# Minibinder design against FliW

The target is the bacterial flagellar assembly factor FliW.

Target sequence: MLELQTVRFGTIPIQEDKVISFPKGILGFTWNKNYILLPHGENSPFLWLQSAEDGDLAFVVMSPTYVKTDYTIDIEQDVLDELGTDQTEDLEILCIVSIPQGKPEDMTINLLGPIIINARSRCAVQVITDTGKYSHRYPVLAGKNAG

Starting binder sequence: MSKAIVEELMSTFSRLASVLLSKMNKKQQKKMRKVIDESKRILKEIAEITDDEEEFEFAVEEYYLYLVYVYFELKKNN

The predicted pose of the binder on its target:
Amino acid sequence: MLELQTVRFGTIPIQEDKVISFPKGILGFTWNKNYILLPHGENSPFLWLQSAEDGDLAFVVMSPTYVKTDYTIDIEQDVLDELGTDQTEDLEILCIVSIPQGKPEDMTINLLGPIIINARSRCAVQVITDTGKYSHRYPVLAGKNAG
Amino acid sequence: MSKAIVEELMSTFSRLASVLLSKMNKKQQKKMRKVIDESKRILKEIAEITDDEEEFEFAVEEYYLYLVYVYFELKKNN
Repeated sequence: MLELQTVRFGTIPIQEDKVISFPKGILGFTWNKNYILLPHGENSPFLWLQSAEDGDLAFVVMSPTYVKTDYTIDIEQDVLDELGTDQTEDLEILCIVSIPQGKPEDMTINLLGPIIINARSRCAVQVITDTGKYSHRYPVLAGKNAG
Repeated sequence: MSKAIVEELMSTFSRLASVLLSKMNKKQQKKMRKVIDESKRILKEIAEITDDEEEFEFAVEEYYLYLVYVYFELKKNN
């Protein structure tokens, strides 16, 4: 069992069967290829995508359907092949949430660059969708929070 | 730990709480205020226990996410 020192969670165990591989990394952080998902809470929409290589690197992620219930993307065949499936139903989509320092009310979600995860293969790819449809800085707390 | 930093972070938390409340009806606000009050109490206790500013900043961020989570839950149930 390996352990990782993280700034946010202290020392955490890294279990090989929980590691999610990003063969191409995440944009801006391409050196980090291995991550684990840590739930924020049992029913929380938020998760932490914690680098298994760099304890200082973690992203807040959530399903885009919390802010856009009709969120959908076309996934290219080469991405499906990389994820090890031929069916989009096998995949989960998470988007990175950015929380501006000192202004958490202005948190945004990157709907343009979703992370697509096949939990069975434990492989993930971040893709850039059609730029004409979704913003990379969409407000989480916008008026469309038809809560 | 610096009183100024604790006050700044708690003020930021309160501003997020106010924004969330402004998007809710009175029934939802009543429930949300209980969550906000309890969260503030816990954060103040954490601020007294830890002398690590980074650790406190992470705790406050965890509670940003918790408030937004409760907000989504209350809006879903209308």

All structures here are predicted, and changes in binding are judged by a computed interface score, with no lab measurements.

1. The mutant F58G, E62Q is inferior to the starting design by the score. Both positions lie in binder helix 3. F58 rests against V7 and R8 in a target loop, and glycine, which has no side chain and tends to weaken helices, loses both contacts. Q62 keeps the glutamate's hydrogen bonds to target H40 but lets go of W48. Either loss could matter. The starting design remains the current lead.

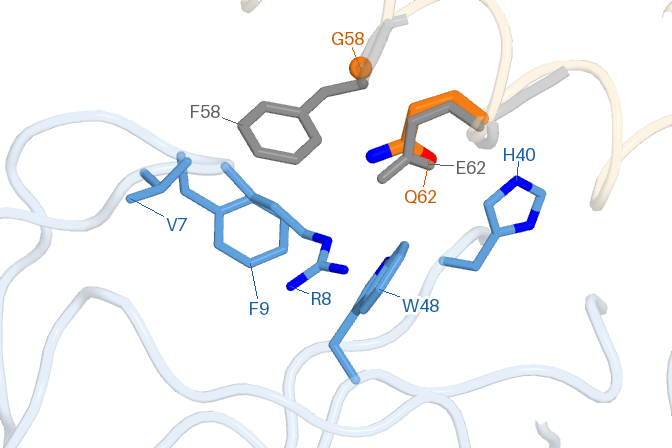
F58G and E62Q near target V7, R8, H40 and W48, with old side chains in gray, new ones in orange and target residues in blue. In every panel, a dashed line is a polar contact in that particular model; the text counts only contacts that most of the models share.

2. E54Q, F58N and E61V together are superior by the score. Along helix 3, Q54 settles against target V7, which the glutamate only grazed. N58 replaces aromatic packing with hydrogen bonds to R8 and the backbone of V7. V61 gives up a salt bridge with R8 but lies against both R8 and W48. Exposed loop backbone offers partners for a small amide, and tryptophan suits a nonpolar neighbor, so several changes may contribute. This mutant becomes the current lead.

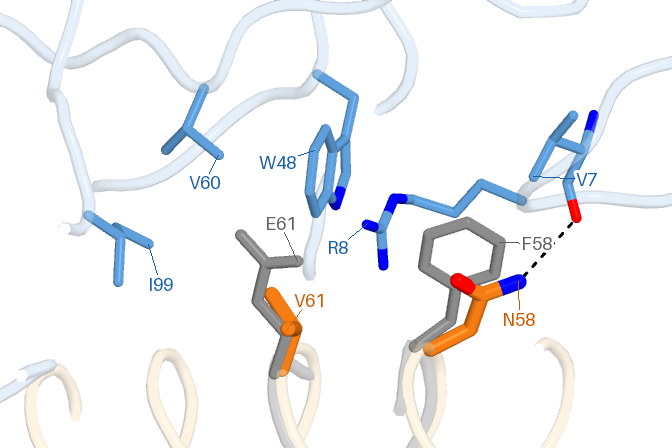
F58N and E61V beside target V7, R8 and W48.

3. With T12I, V61E and E62D, the score is essentially unchanged. In helix 1, I12 touches target G102 and P104 just as threonine did. E61 restores the salt bridge with R8 at the cost of its W48 contact. The shorter D62 keeps only its backbone hydrogen bond to H40, and binder L65 slips off target V60. The changes may offset one another or may each matter little. None is carried forward.

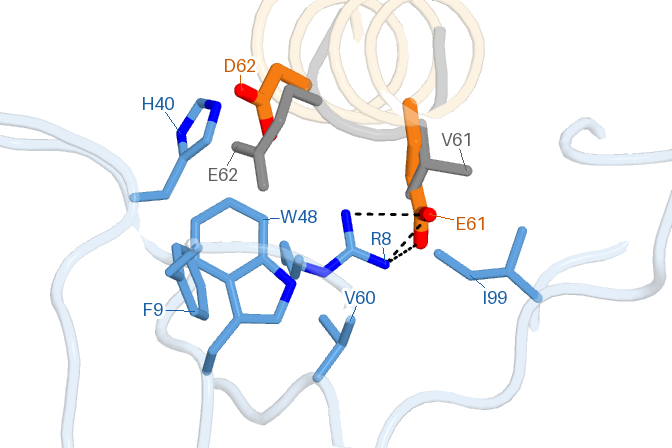
V61E and E62D with target R8, H40, W48 and V60.

4. The mutant L16V, Y66F, F72L is far inferior by the score, and the model cannot place it reliably. In the current lead, binder L16 covers target P104 and E105, binder F72 meets M62 and V140, and binder Y66 only brushes H40. Shrinking two hydrophobic contacts at once is a plausible cause, though there are no dependable new contacts to check.

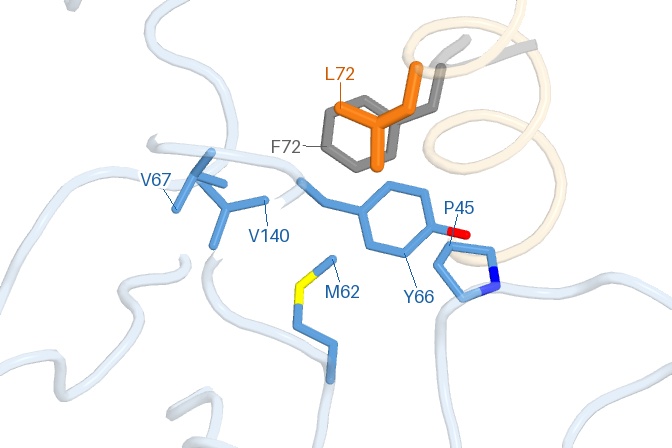
F72L near target P45, M62 and V140.

5. By the score, R15A, N25F and E62K make a far inferior binder, whose position on the target is uncertain. Alanine removes the helix 1 arginine that forms a salt bridge with target E105 and a hydrogen bond to the G102 backbone. Lysine reverses the charge beside H40 and W48. Both seem likelier causes than the change at N25, a binder loop residue that skims target A146 and G147. The current lead stands.

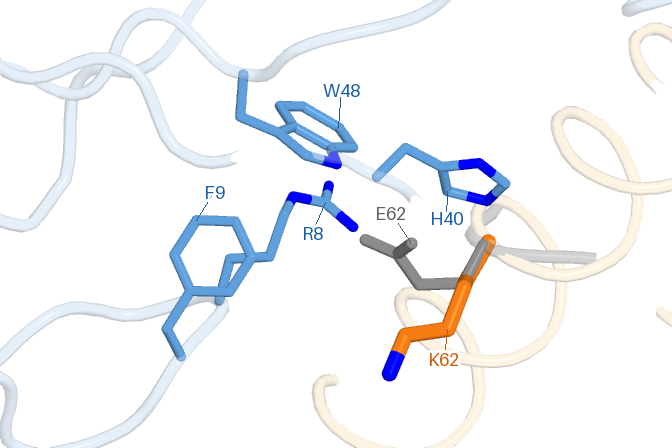
E62K overlaid on the earlier design's pose, near target R8, H40 and W48.

6. The pair E62L, Y69F is also far inferior by the score. L62 keeps the backbone hydrogen bond to target H40 and still touches W48, but its side chain can bond to neither. F69 lies along target N43, S44 and P45 as tyrosine did. Elsewhere, binder N58 changes how it bonds to R8, and binder K75 reaches target K144. Losing the acid at 62 may be costly, but these modest contact changes do not explain so large a drop.

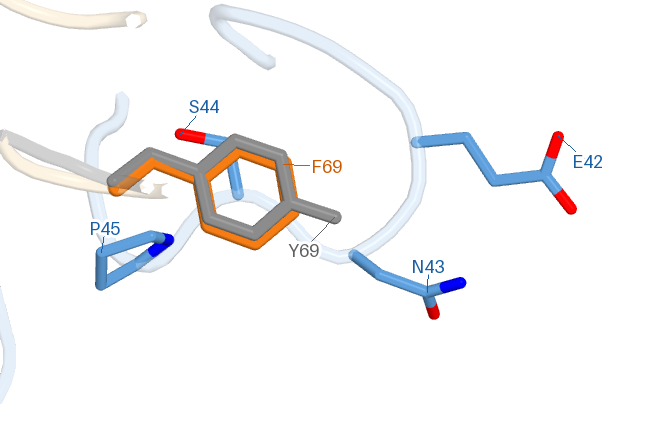
Y69F alongside target N43, S44 and P45.

7. Combining L16A, K23D and N25F gives a mutant that is far inferior by the score. Binder K23 normally lies against target L141 and hydrogen-bonds to its backbone. The short, acidic D23 does neither and touches A142 instead. A16 still meets P104 and E105 with a much smaller side chain, while F25 finds no lasting partner. Binder Q54 and N58 also lose their hold on target V7, and new contacts from binder E57 and Y64 evidently do not compensate.

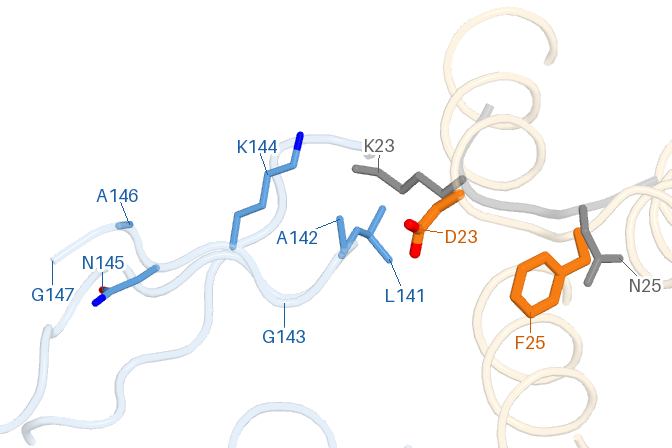
K23D and N25F beside the target stretch from L141 to G147.

8. K23S, N58W and L65W yield a far inferior score and no trustworthy binding mode. In the current lead, binder L65 sits among target H40, F46, W48 and V60, where tryptophan may be too large. W58 gives up the amide beside the V7 and R8 loop, and S23 is probably too short to reach L141 as lysine does. Any of these could be responsible, and all are discarded.

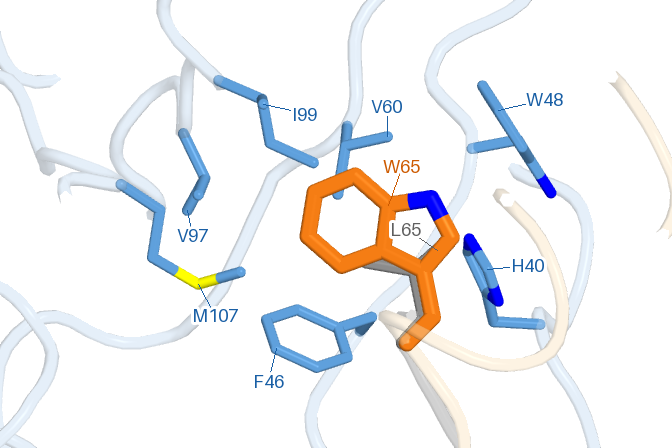
L65W among target H40, F46, W48 and V60.

9. The mutant Q54N, E62Q, L65V is far inferior to the current lead by the score. The shorter N54 no longer reaches target V7, and Q62 loses the side-chain hydrogen bonds to H40 and W48. V65 retains H40, F46 and V60 but falls short of W48, suggesting that it underfills the site. Binder N58 and V61 each lose an interaction with R8. Binder Y66, F72 and E73 gain contacts without rescuing the result.

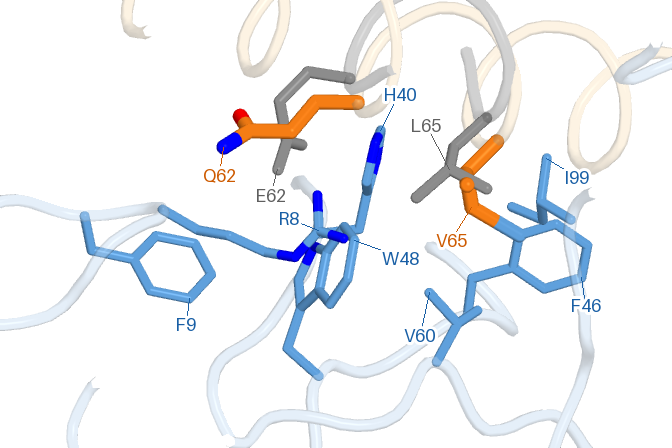
L65V and E62Q with target H40, F46, W48 and V60.

10. R15G, N58F and Y64R are far inferior by the score, leaving the docking unresolved. Glycine removes the arginine's bonds to target G102 and E105 and may loosen helix 1. R64 brings a charge to where tyrosine lies against the nonpolar I99 and P104. F58 restores a residue the starting design accommodated, so it is unlikely to explain the lost docking alone.

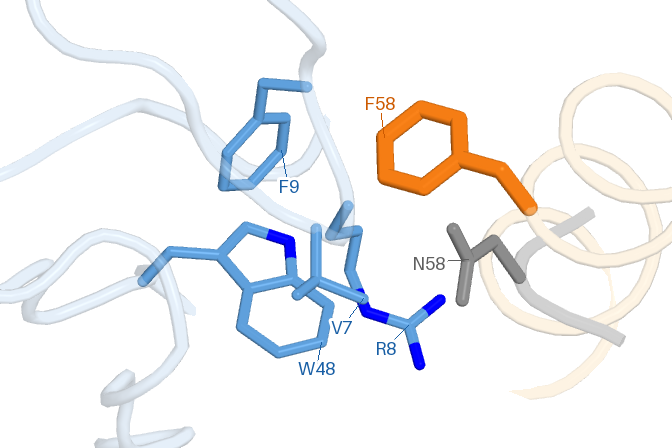
N58F next to target V7, R8, F9 and W48.

11. For S22H, V61W and Y64L, the score is again far inferior. W61 keeps target R8 and W48 and extends to I99, while L64 loses I99 and retains P104. Binder E62 loses its hold on W48, and N58 its backbone bond to R8, so the large indole may be crowding its neighbors. H22, in helix 1, makes only glancing contact with target A146. The current lead is kept.

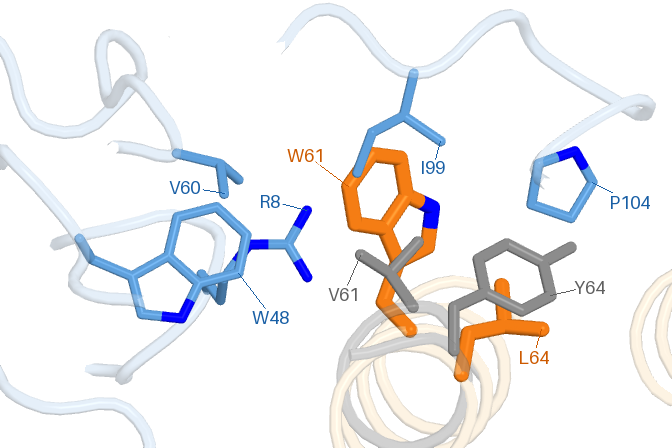
V61W and Y64L near target R8, W48, I99 and P104.

12. The binder mutations Y66Q and V68N prove far inferior by the score, and the model settles on no convincing placement. Binder V68 normally nestles among target F46, M107 and L141, whereas binder Y66 is peripheral. Burying an amide among nonpolar groups costs hydration with little in return, which makes V68N the likelier cause, although it is not tested alone.

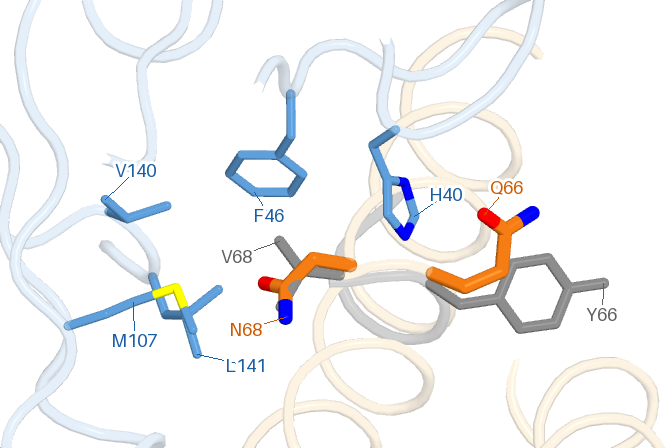
V68N and Y66Q overlaid on the earlier design's pose, with target H40, F46, M107 and L141.

13. The mutant E57K, E62I, F72L is far inferior by the score. The binder shifts on the target. I62 keeps only the backbone bond to target H40, and L72 loses V140 and merely grazes target M62 and Y66. K57 loses the glutamate's faint contact with Q101, while binder N58 and V61 loosen from R8. Both mutants containing F72L fare badly, which is consistent with a need for the larger ring.

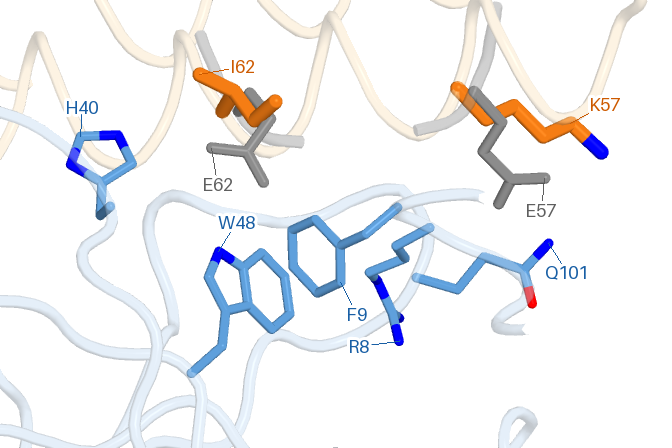
E62I and E57K near target H40, W48 and Q101.

14. Y64W with L65E comes out far inferior by the score. W64 adds target M107 to its contacts with I99 and P104. E65 hydrogen-bonds to H40 and S44 but abandons the strand residues W48 and V60, probably because a carboxylate suits that hydrophobic surface poorly. Binder K23 loses its bond to L141, and Q54 and N58 leave V7. New contacts from binder Y66 and V68 do not make up the difference.

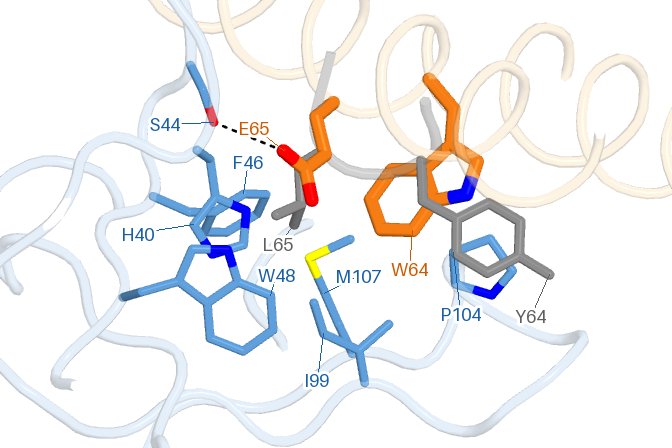
L65E and Y64W with target H40, S44, F46, W48, P104 and M107.

15. The score ranks T12L, Q54E as inferior to the current lead. L12 meets target G102 and P104 as threonine did, E54 still touches V7, and binder N58 even gains a hydrogen bond to R8. The contacts do not account for the decline, and neither mutation is retained.

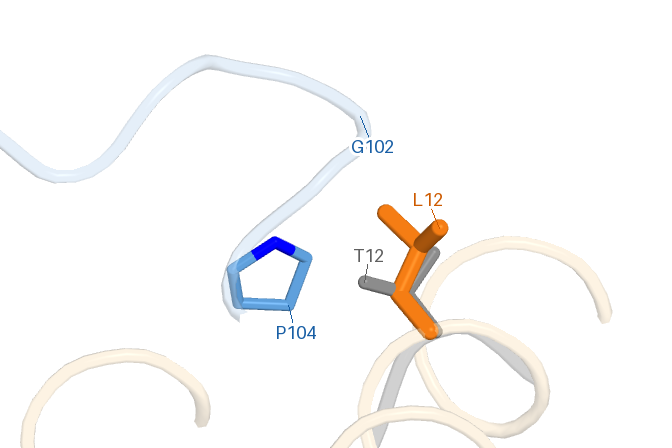
T12L beside target G102 and P104.

16. L16S, Y64F and F72Q produce a far inferior score, with no reliable model of the complex. Two of the mutations put polar groups at hydrophobic contacts: binder position 16 against target P104, and position 72 against M62 and V140. These seem more disruptive than removing the hydroxyl of binder Y64, though the effects cannot be separated.

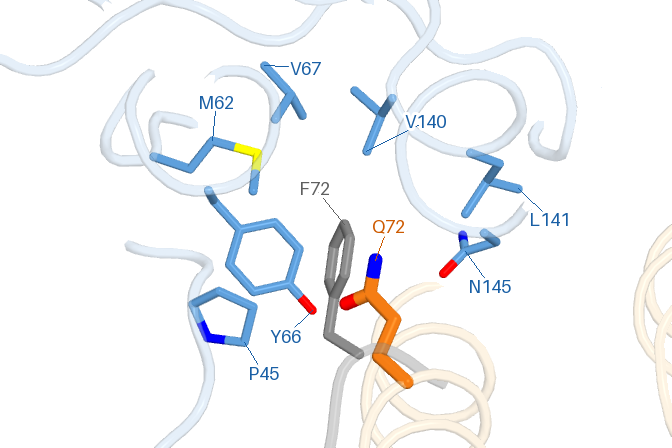
F72Q near target M62, V140 and L141.

17. The mutant E62D, Y69S is superior by the score. D62 keeps its negative charge and backbone bond to target H40, while giving up the side-chain bonds to H40 and W48. S69 stays against S44 and P45 and loses N43. Lost contacts do not readily explain a gain, although smaller side chains may let helix 3 seat more comfortably. E62D also appears in the neutral mutant 3, with different partners, so neither mutation can take sole credit. This becomes the current lead.

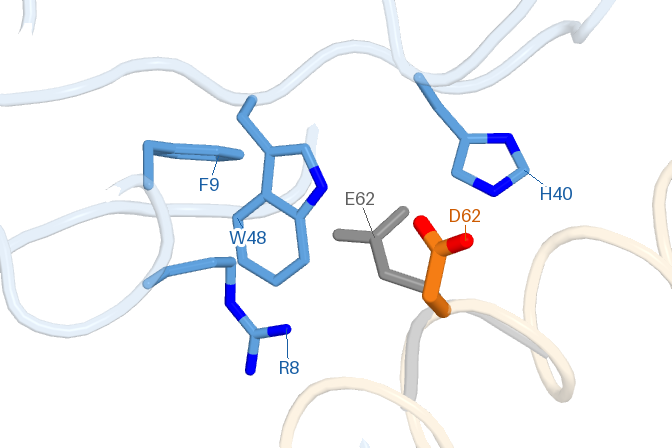
E62D near target R8, F9, H40 and W48.

Mutant 17 is the best design overall. It carries E54Q, F58N, E61V, E62D and Y69S, is far superior to the start by the score, and has a confidently predicted interface.

Final binder sequence: MSKAIVEELMSTFSRLASVLLSKMNKKQQKKMRKVIDESKRILKEIAEITDDEQEFENAVVDYYLYLVSVYFELKKNN

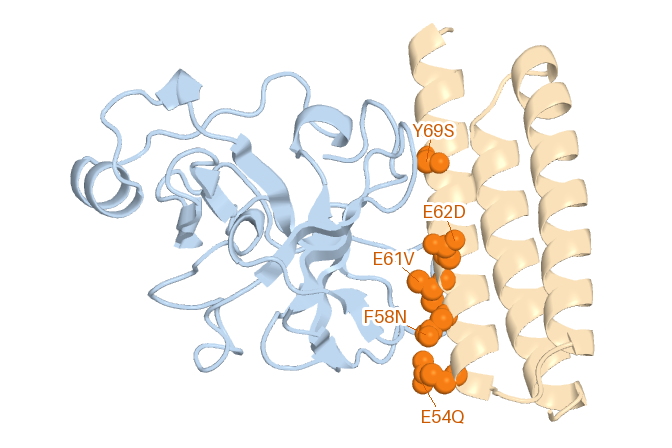
The final complex, with the target in pale blue, the binder in pale orange and side chains that differ from the start as orange spheres.

## What the predictions favor

The predictions favor a hydrophobic core on binder helix 3: leucine at 65 against target H40, F46, W48 and V60, valine at 68 against F46, M107 and L141, and aromatics at 64 and 72 against P104 and against M62 and V140. On helix 1, they favor keeping R15 for target G102 and E105, L16 for P104, and K23 for L141, which binder L20 and Y71 also touch.

Near target V7 and R8, the favored combination is amides at binder positions 54 and 58 with a compact valine at 61. Position 62 does best as an acid beside target H40, although its side-chain hydrogen bonds appear dispensable, and serine suffices at 69 when paired with D62.

The changes to avoid are polar or smaller residues in the hydrophobic core, tryptophan at 58, 61 or 65, loss of the acid at 62, and removal of R15 or K23. Every mutant combines several mutations, so these preferences for individual positions are inferences about predicted binding.